Tuning a nanobody against the DRBM domain of ribonuclease 3

The target, the DRBM domain of ribonuclease 3 from Francisella tularensis subsp. mediasiatica: DSKSKLQEILLQNALSLPEYSIETIDGKDHEQQFTVVAVSKDLNLRVKAQGTSRKKAEQKTAEKMIEMLSQ

The starting nanobody: QVQLQESGGGLVQAGGSLRLSCAASGSSYSFAVSGWYRQAPGKQRELLASILLSGSPSYADSVKDRFTISRDNAKNTVYLQINSLKPEDTAVYYCNSLVLIAEYNYNLYWGQGTQVTVSS

In silico complex, binder last:
Amino acid sequence: DSKSKLQEILLQNALSLPEYSIETIDGKDHEQQFTVVAVSKDLNLRVKAQGTSRKKAEQKTAEKMIEMLSQ
Amino acid sequence: QVQLQESGGGLVQAGGSLRLSCAASGSSYSFAVSGWYRQAPGKQRELLASILLSGSPSYADSVKDRFTISRDNAKNTVYLQINSLKPEDTAVYYCNSLVLIAEYNYNLYWGQGTQVTVSS
């Protein structure tokens, strides 16, 4: 998954791991939207993404970071 | 392996400008993220600016009005334009680049540094 791929990229280069945090949680029980911020200090990147769970939102932020490295 | 070489440093009077270059040699790789750093004697190395393969730049607040990062992908070269220089900008300036060498496999390379000295 994207979090594991991003972690591997960072670790193989002796860089610090990303920090994930919840910025907001909106909606009711079964329609919640999590907004997560991921920060990589060593790549100088900060991204946000939303998902229906914290885990899904974190995966999307990692995916976005990897895409930014590839574009 | 990729080798990075900084150039463009030197002695300059306060208020002056320099253009630093970070050229990659050895082979034609895409560098995913490149950064410029500096380290003054007795201080920690600090990130000044970074630039993505797309050309999207980021800057430290301390320099964002005076420094401009850019890249020329055809030449595998990243530049740092440093304007309105002050004596406190005196430092060794280093570049690095995170280079894609295979799918999801990146290597980080550092240059050797170039000295910038700003006299009053």
């Amino acid at each position: 998954d994207s979090k594991s791929k991003l972690q591997e990229i960072l670790l193989q280069n002796a860089l610090s791991l990303p920090e994930y945090s919840i910025e907001t949680i909106d909606g009711k029980d079964h329609e919640q939207q999590f907004t997560v911020v991921a920060v990589s200090k060593d790549l100088n990147l900060r991204v946000k993404a939303q998902g229906t769970s914290r885990k899904k939102a974190e995966q999307k932020t990692a995916e976005k970071m990897i895409e930014m490295l590839s574009q | 392996q990729v080798q990075l070489q900084e150039s463009g440093g030197g002695l300059v009077q306060a208020g002056g400008s320099l253009r630093l270059s970070c050229a990659a040699s050895g082979s034609s790789y895409s560098f995913a993220v490149s950064g410029w750093y500096r380290q003054a004697p007795g201080k920690q190395r600090e990130l000044l600016a970074s630039i993505l393969l797309s050309g999207s730049p980021s800057y430290a607040d301390s320099v964002k009005d005076r420094f401009t990062i850019s890249r020329d992908n055809a030449k595998n070269t990243v530049y740092l334009q440093i304007n309105s220089l002050k004596p406190e900008d005196t430092a060794v300036y280093y570049c690095n680049s995170l280079v894609l060498i295979a799918e999801y496999n990146y290597n980080l390379y550092w240059g050797q540094g170039t000295q910038v000295t700003v006299s009053s």

The target site combines helical residues, including K5, I9, Q12, N13, I66, M68, L69 and S70, with the strand residues N44 and L45 and the terminal Q71. Numbering runs sequentially along each chain, without an antibody scheme. All structures and binding outcomes here are computational predictions, not measurements. Every swap is in the binder, and each mutant is built on and compared with the current lead, initially the starting nanobody.

1. A102 in CDR3 has no lasting contact with the target. Is A102S a good idea or a bad idea for binding? A good idea: predicted affinity rises, and this becomes the current lead. The serine makes no lasting contact either, so the contacts leave the gain unexplained.

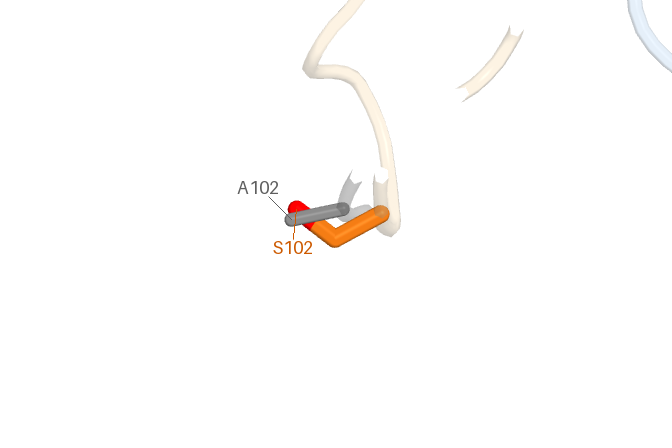
A102S, with no target residue near enough to draw; close-ups show old side chains in gray, new ones in orange and target residues in blue. Only one of the repeated predictions is pictured each time, with dashes for its possible hydrogen bonds; the text follows the consensus of the predictions, so the two can differ.

2. L52 in CDR2 rests against the target's L45 and M68, and L98 in CDR3 against its L69. If the binder carried L52Y/L98Q, would binding get stronger? No, it is predicted to weaken sharply, and no reliable pose emerges. A bulkier ring and a polar amide may suit these hydrophobic spots poorly, though their effects cannot be separated.

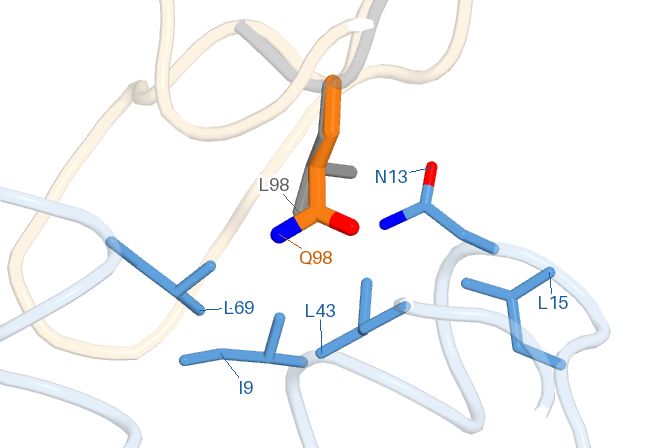
L98Q laid onto the earlier pose, with target residues I9, N13, L15, L43 and L69.

3. Besides L52 on the target's L45 and M68, the binder has N105 in CDR3 grazing Q12. Is the L52F/N105W mutant a stronger binder? No, it is modelled as weaker. F52 keeps L45 but loses M68, W105 leans on Q12, and the binder's S58 gains a hydrogen bond to N44. Either ring may fit less well than the residue it replaces.

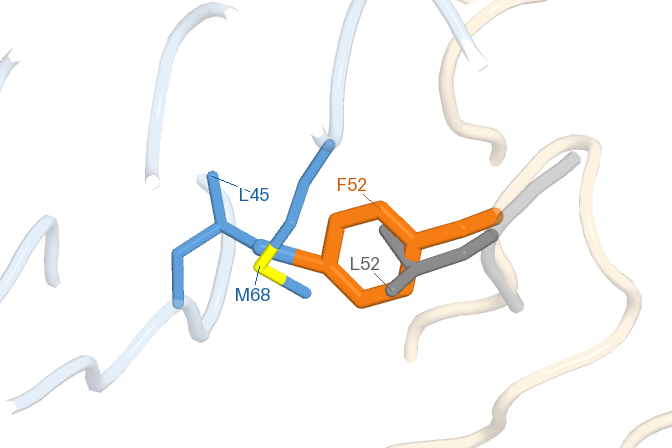
L52F beside target residues L45 and M68.

4. L108 in CDR3 touches the target's N13 and hydrogen-bonds to it through the backbone. After L108I, does binding go down? Yes, the prediction goes down. Isoleucine keeps both interactions and also reaches the target's L15, so contacts do not explain the loss. Branching near the backbone may strain the loop.

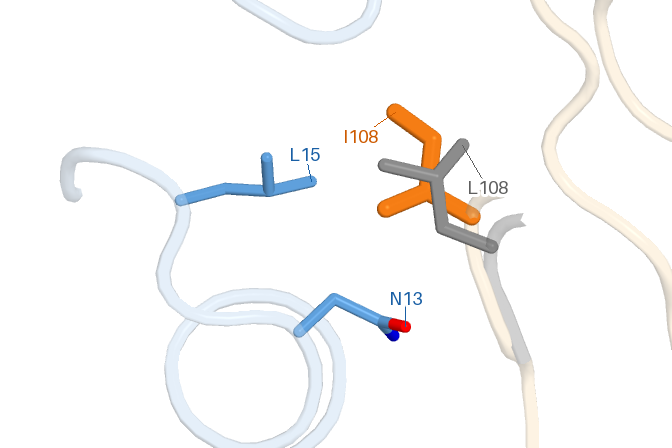
L108I with target residues N13 and L15.

5. A32 in CDR1 and L98 both lie against the target's L69. Is A32Y/L98R a good or a bad idea? A bad one: predicted binding drops steeply, with no dependable pose. Crowding from tyrosine, a charge beside a hydrophobic residue, or both could be responsible.

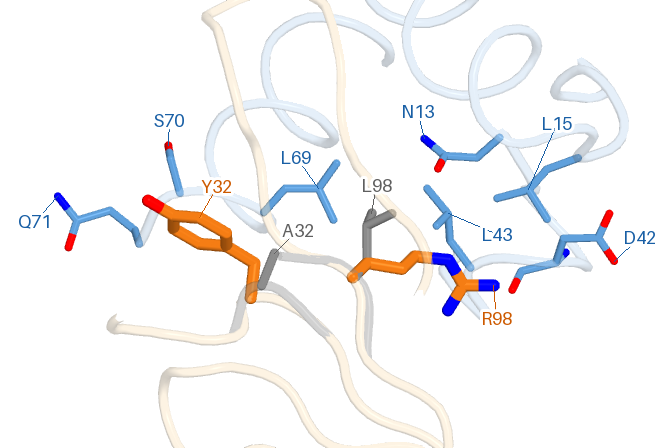
A32Y/L98R laid onto the earlier pose, with target residues including L43, L69 and S70.

6. If the binder carried only L98M, changing that same partner of the target's L69, would binding strengthen? No, it is expected to weaken greatly, again without a trustworthy pose. Methionine is also hydrophobic, which suggests that leucine's branched shape matters here as well as its greasiness.

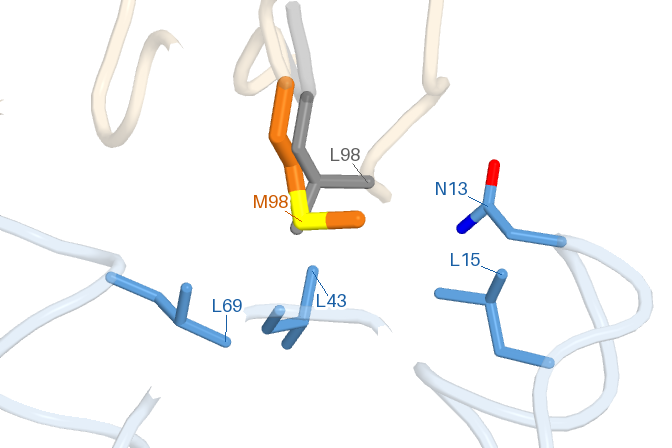
L98M with target residues N13, L15, L43 and L69.

7. L53 in CDR2 sits against the target's Q71. Is the L53R mutant a stronger binder? No, it is predicted to bind about as well, and the current lead stays. Arginine keeps the contact and adds a hydrogen bond to the Q71 backbone. That gain may be offset by the cost of ordering a long, flexible side chain.

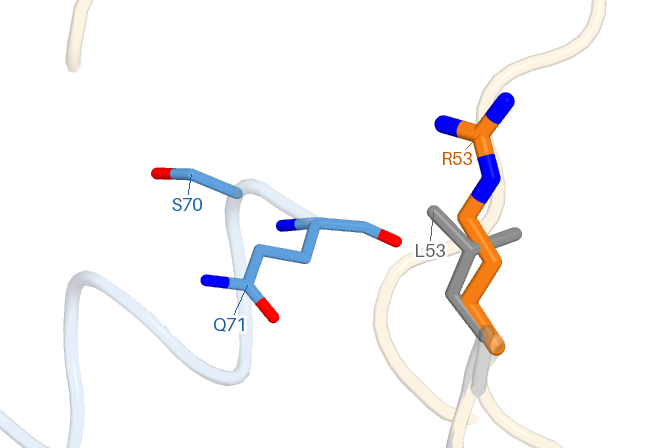
L53R near target residues S70 and Q71.

8. Y104 in CDR3 lies against the target's K5 and I66 and hydrogen-bonds to K5. Does binding fall after Y104T? Yes, computed binding falls. Threonine still touches K5 but loses the hydrogen bond and I66, probably because it is too short to span both residues.

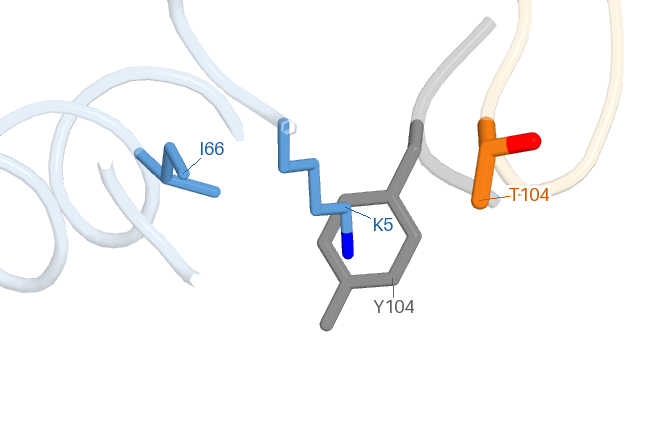
Y104T with target residues K5 and I66.

9. A32 touches the target's L69, while Y106 in CDR3 covers I9 and L69 and makes a backbone hydrogen bond to N13. Is A32W/Y106T a good idea or a bad one? A bad one; predicted binding drops. W32 reaches I9, L69 and S70, and T106 hydrogen-bonds to Q12 and N13. However, the binder's L98 moves from L69 to N13, and Y104 loses I66. The new contacts apparently fail to replace the original hydrophobic fit.

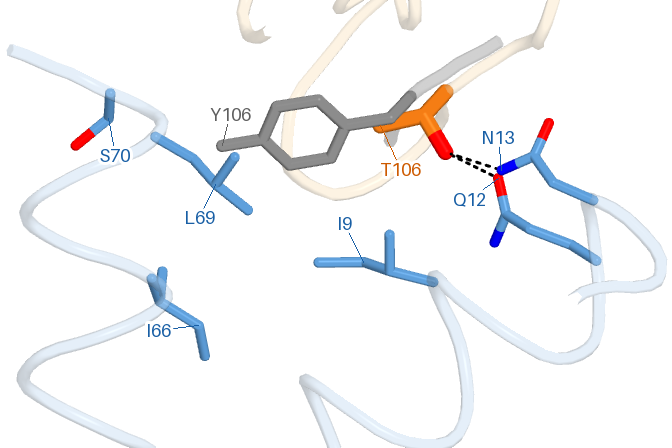
Y106T with target residues including I9, Q12, N13 and L69.

10. A32 meets the target's L69, and N105 only brushes Q12. Would A32R/N105L make binding stronger? No, it would weaken in the model. Both positions keep their partners, and the binder's Y37 gains a hydrogen bond to the target's D42 backbone. The contacts offer no clear cause, although a charge beside L69 could be costly.

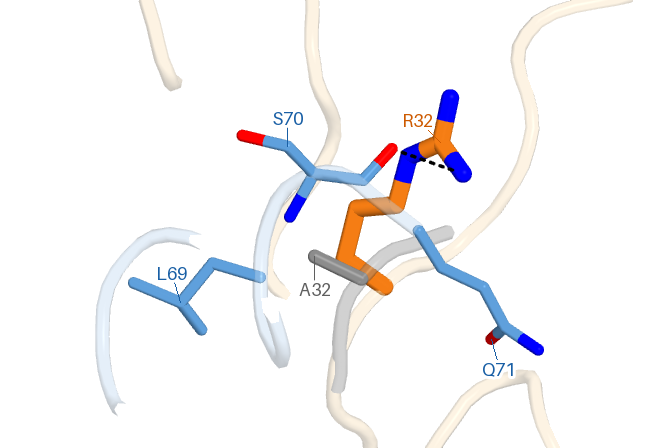
A32R near target residues L69, S70 and Q71.

11. In CDR2, S58 scarcely reaches the target's N44, and Y59 has no stable contact. Is the S58N/Y59A mutant a stronger binder? Yes, it is predicted to be stronger, and it becomes the current lead, retaining A102S. N58 hydrogen-bonds to N44, while A59 has no stable contact. The longer amide plausibly helps, though Y59A may contribute indirectly.

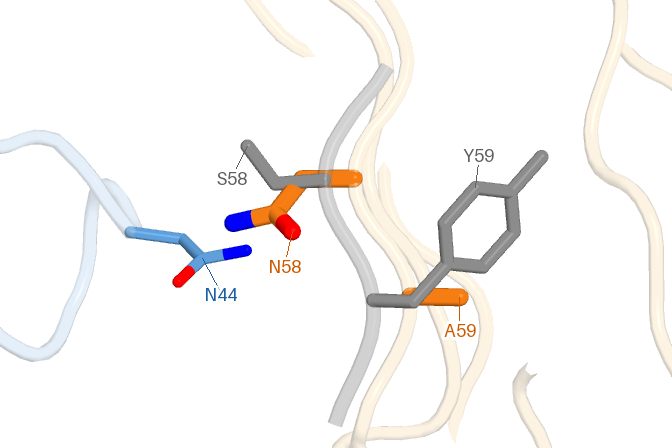
S58N/Y59A with target residue N44.

12. V33 in CDR1 lightly touches the target's L43 and L69, and N58 hydrogen-bonds to N44. After V33T/N58D, does binding go down? Yes, predicted binding plunges, and no convincing pose is found. Threonine brings a hydroxyl near two leucines, while aspartate trades a hydrogen-bond donor for a negative charge. Either could be the trouble.

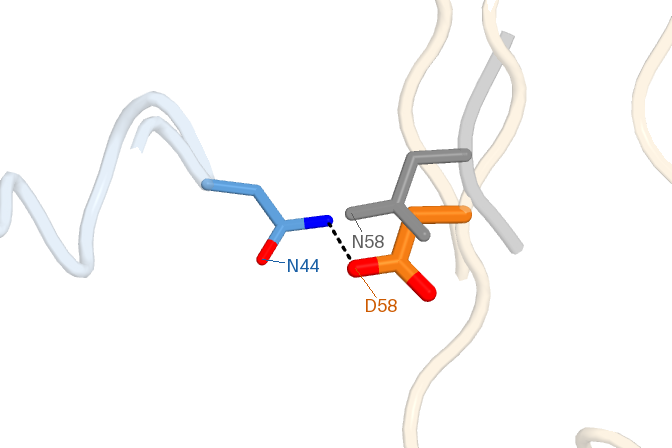
N58D with target residue N44.

13. S54 in CDR2 skims the target's Q71, and N58 has its bond to N44. Is S54T/N58T a good or a bad idea? A bad idea, as modelled binding drops. T54 settles against Q71, but T58 hardly reaches N44. The lost hydrogen bond is the likelier cause, though neither swap is tested alone.

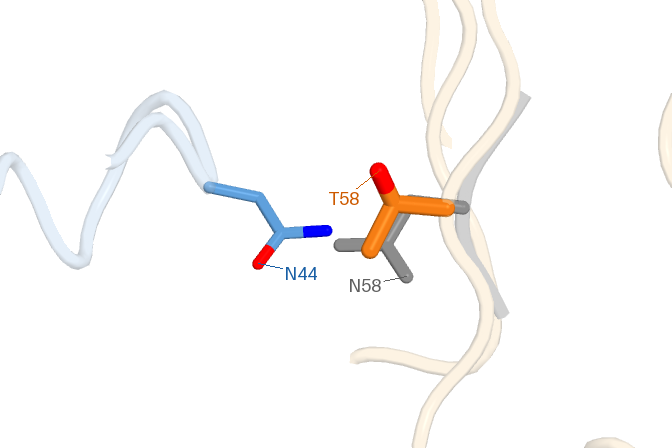
N58T beside target residue N44.

14. L52 rests on the target's L45 and M68, and N107 in CDR3 grazes N13. If the binder carried L52Q/N107A, would binding strengthen? No, it is predicted to be much weaker. Both positions keep their partners. The binder's Y37 gains a bond to the D42 backbone and L98 adds contacts with N13 and L43, but N105 loses a hydrogen bond it makes to Q12 in the current lead. Placing a polar amide on hydrophobic residues may account for part of the loss.

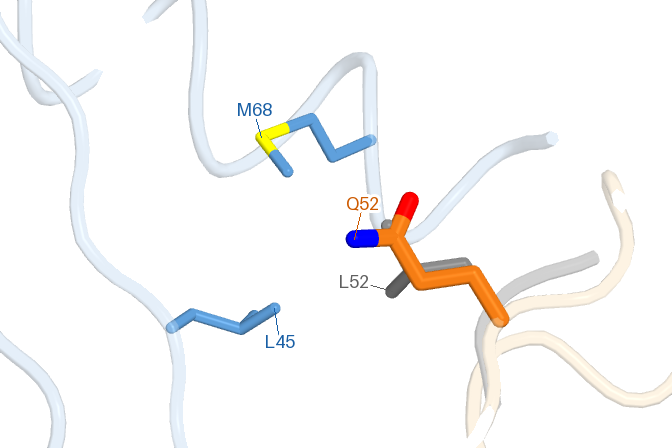
L52Q with target residues L45 and M68.

15. Y29 in CDR1 has no persistent target contact. Is the Y29L mutant a stronger binder? No, it is computed to be far weaker. L29 has no persistent contact either, yet the pose shifts: the binder's A32 leaves L69, and the bonds from N58 to N44 and from N105 to Q12 disappear. The tyrosine may support the loop shape that positions the binder.

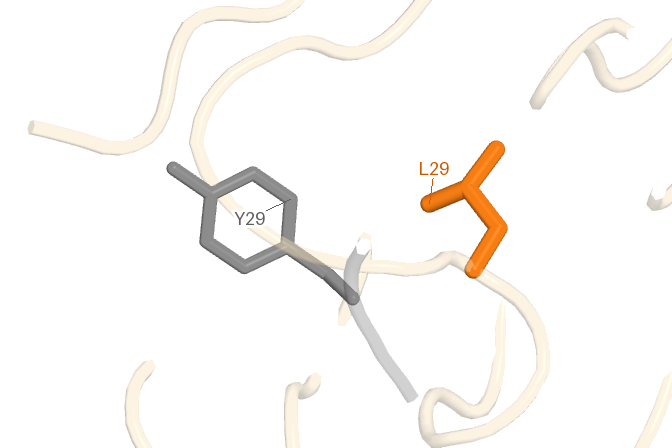
Y29L with the old binder laid onto the new pose, and no target residue near enough to draw.

16. Y104 spans the target's K5 and I66, and N107 brushes N13. Does binding decline after Y104F/N107T? Yes, it is predicted to decline. F104 keeps only K5, T107 still brushes N13, and the binder's L98 loses L69. As with Y104T, contact with I66 goes, hinting that the whole tyrosine is needed, though N107T may share the blame.

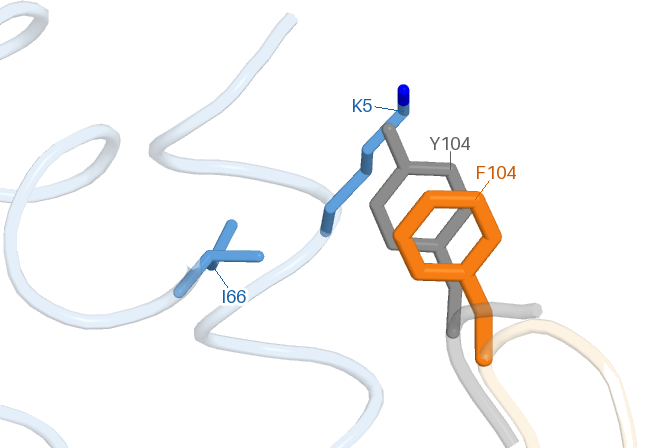
Y104F with target residues K5 and I66.

17. L53 lies against the target's Q71, and L100 in CDR3 has no lasting contact. Is L53N/L100R a good or a bad idea? A good idea: predicted affinity rises greatly, and this becomes the current lead. N53 keeps Q71 and hydrogen-bonds to its backbone, R100 reaches S70, and the binder's N58 gains backbone-mediated bonds with N44. Polar side chains seem to suit this end of the target. L53R made a similar bond without benefit, so that bond alone may not explain the gain, and neither swap can take sole credit.

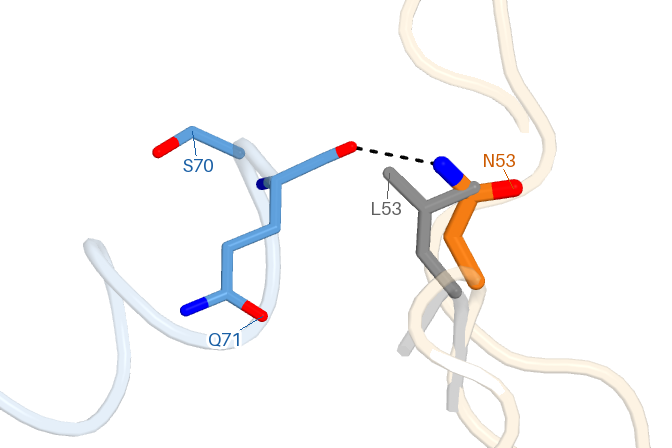
L53N near target residues S70 and Q71.

The best design overall carries L53N/S58N/Y59A/L100R/A102S. It is predicted to bind far better than the start, with a confidently modelled interface.

Its sequence: QVQLQESGGGLVQAGGSLRLSCAASGSSYSFAVSGWYRQAPGKQRELLASILNSGSPNAADSVKDRFTISRDNAKNTVYLQINSLKPEDTAVYYCNSLVRISEYNYNLYWGQGTQVTVSS

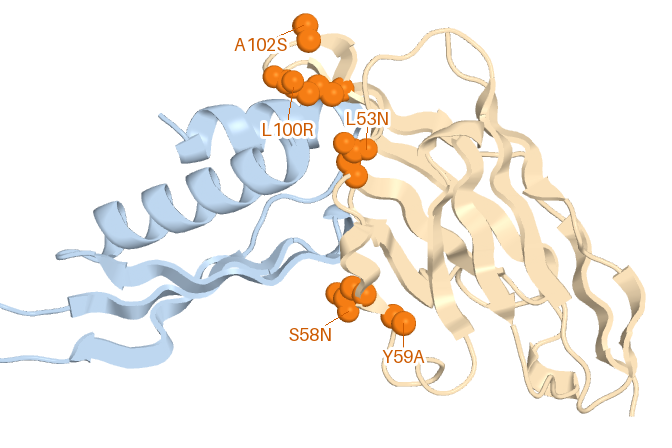
The whole final complex, with the target in pale blue, the binder in pale orange and side chains that differ from the start as orange spheres.

So what does this target want from a binder? The predictions favor a closely fitted hydrophobic center: A32, L98 and Y106 around the target's L69, with Y106 also covering I9, L52 on L45, and Y104 spanning K5 and I66. Leucine at 98 looks especially hard to replace.

Around that center, they favor polar partners: S50 and N58 for the target's N44, alongside the framework's L47, and N105 for Q12. N53 at Q71 and R100 at S70 are favored as a pair. The backbones of the binder's Y106 and L108 hold N13.

The predictions discourage shortening Y104, changing L108 to isoleucine, or replacing Y29 with leucine, even though Y29 has no steady contact. On evidence from paired swaps, they also discourage bulk at 32, aromatic or polar residues at 52, and aspartate or threonine at 58. Extra contacts often accompany weaker predicted binding, so preserving the central fit comes first.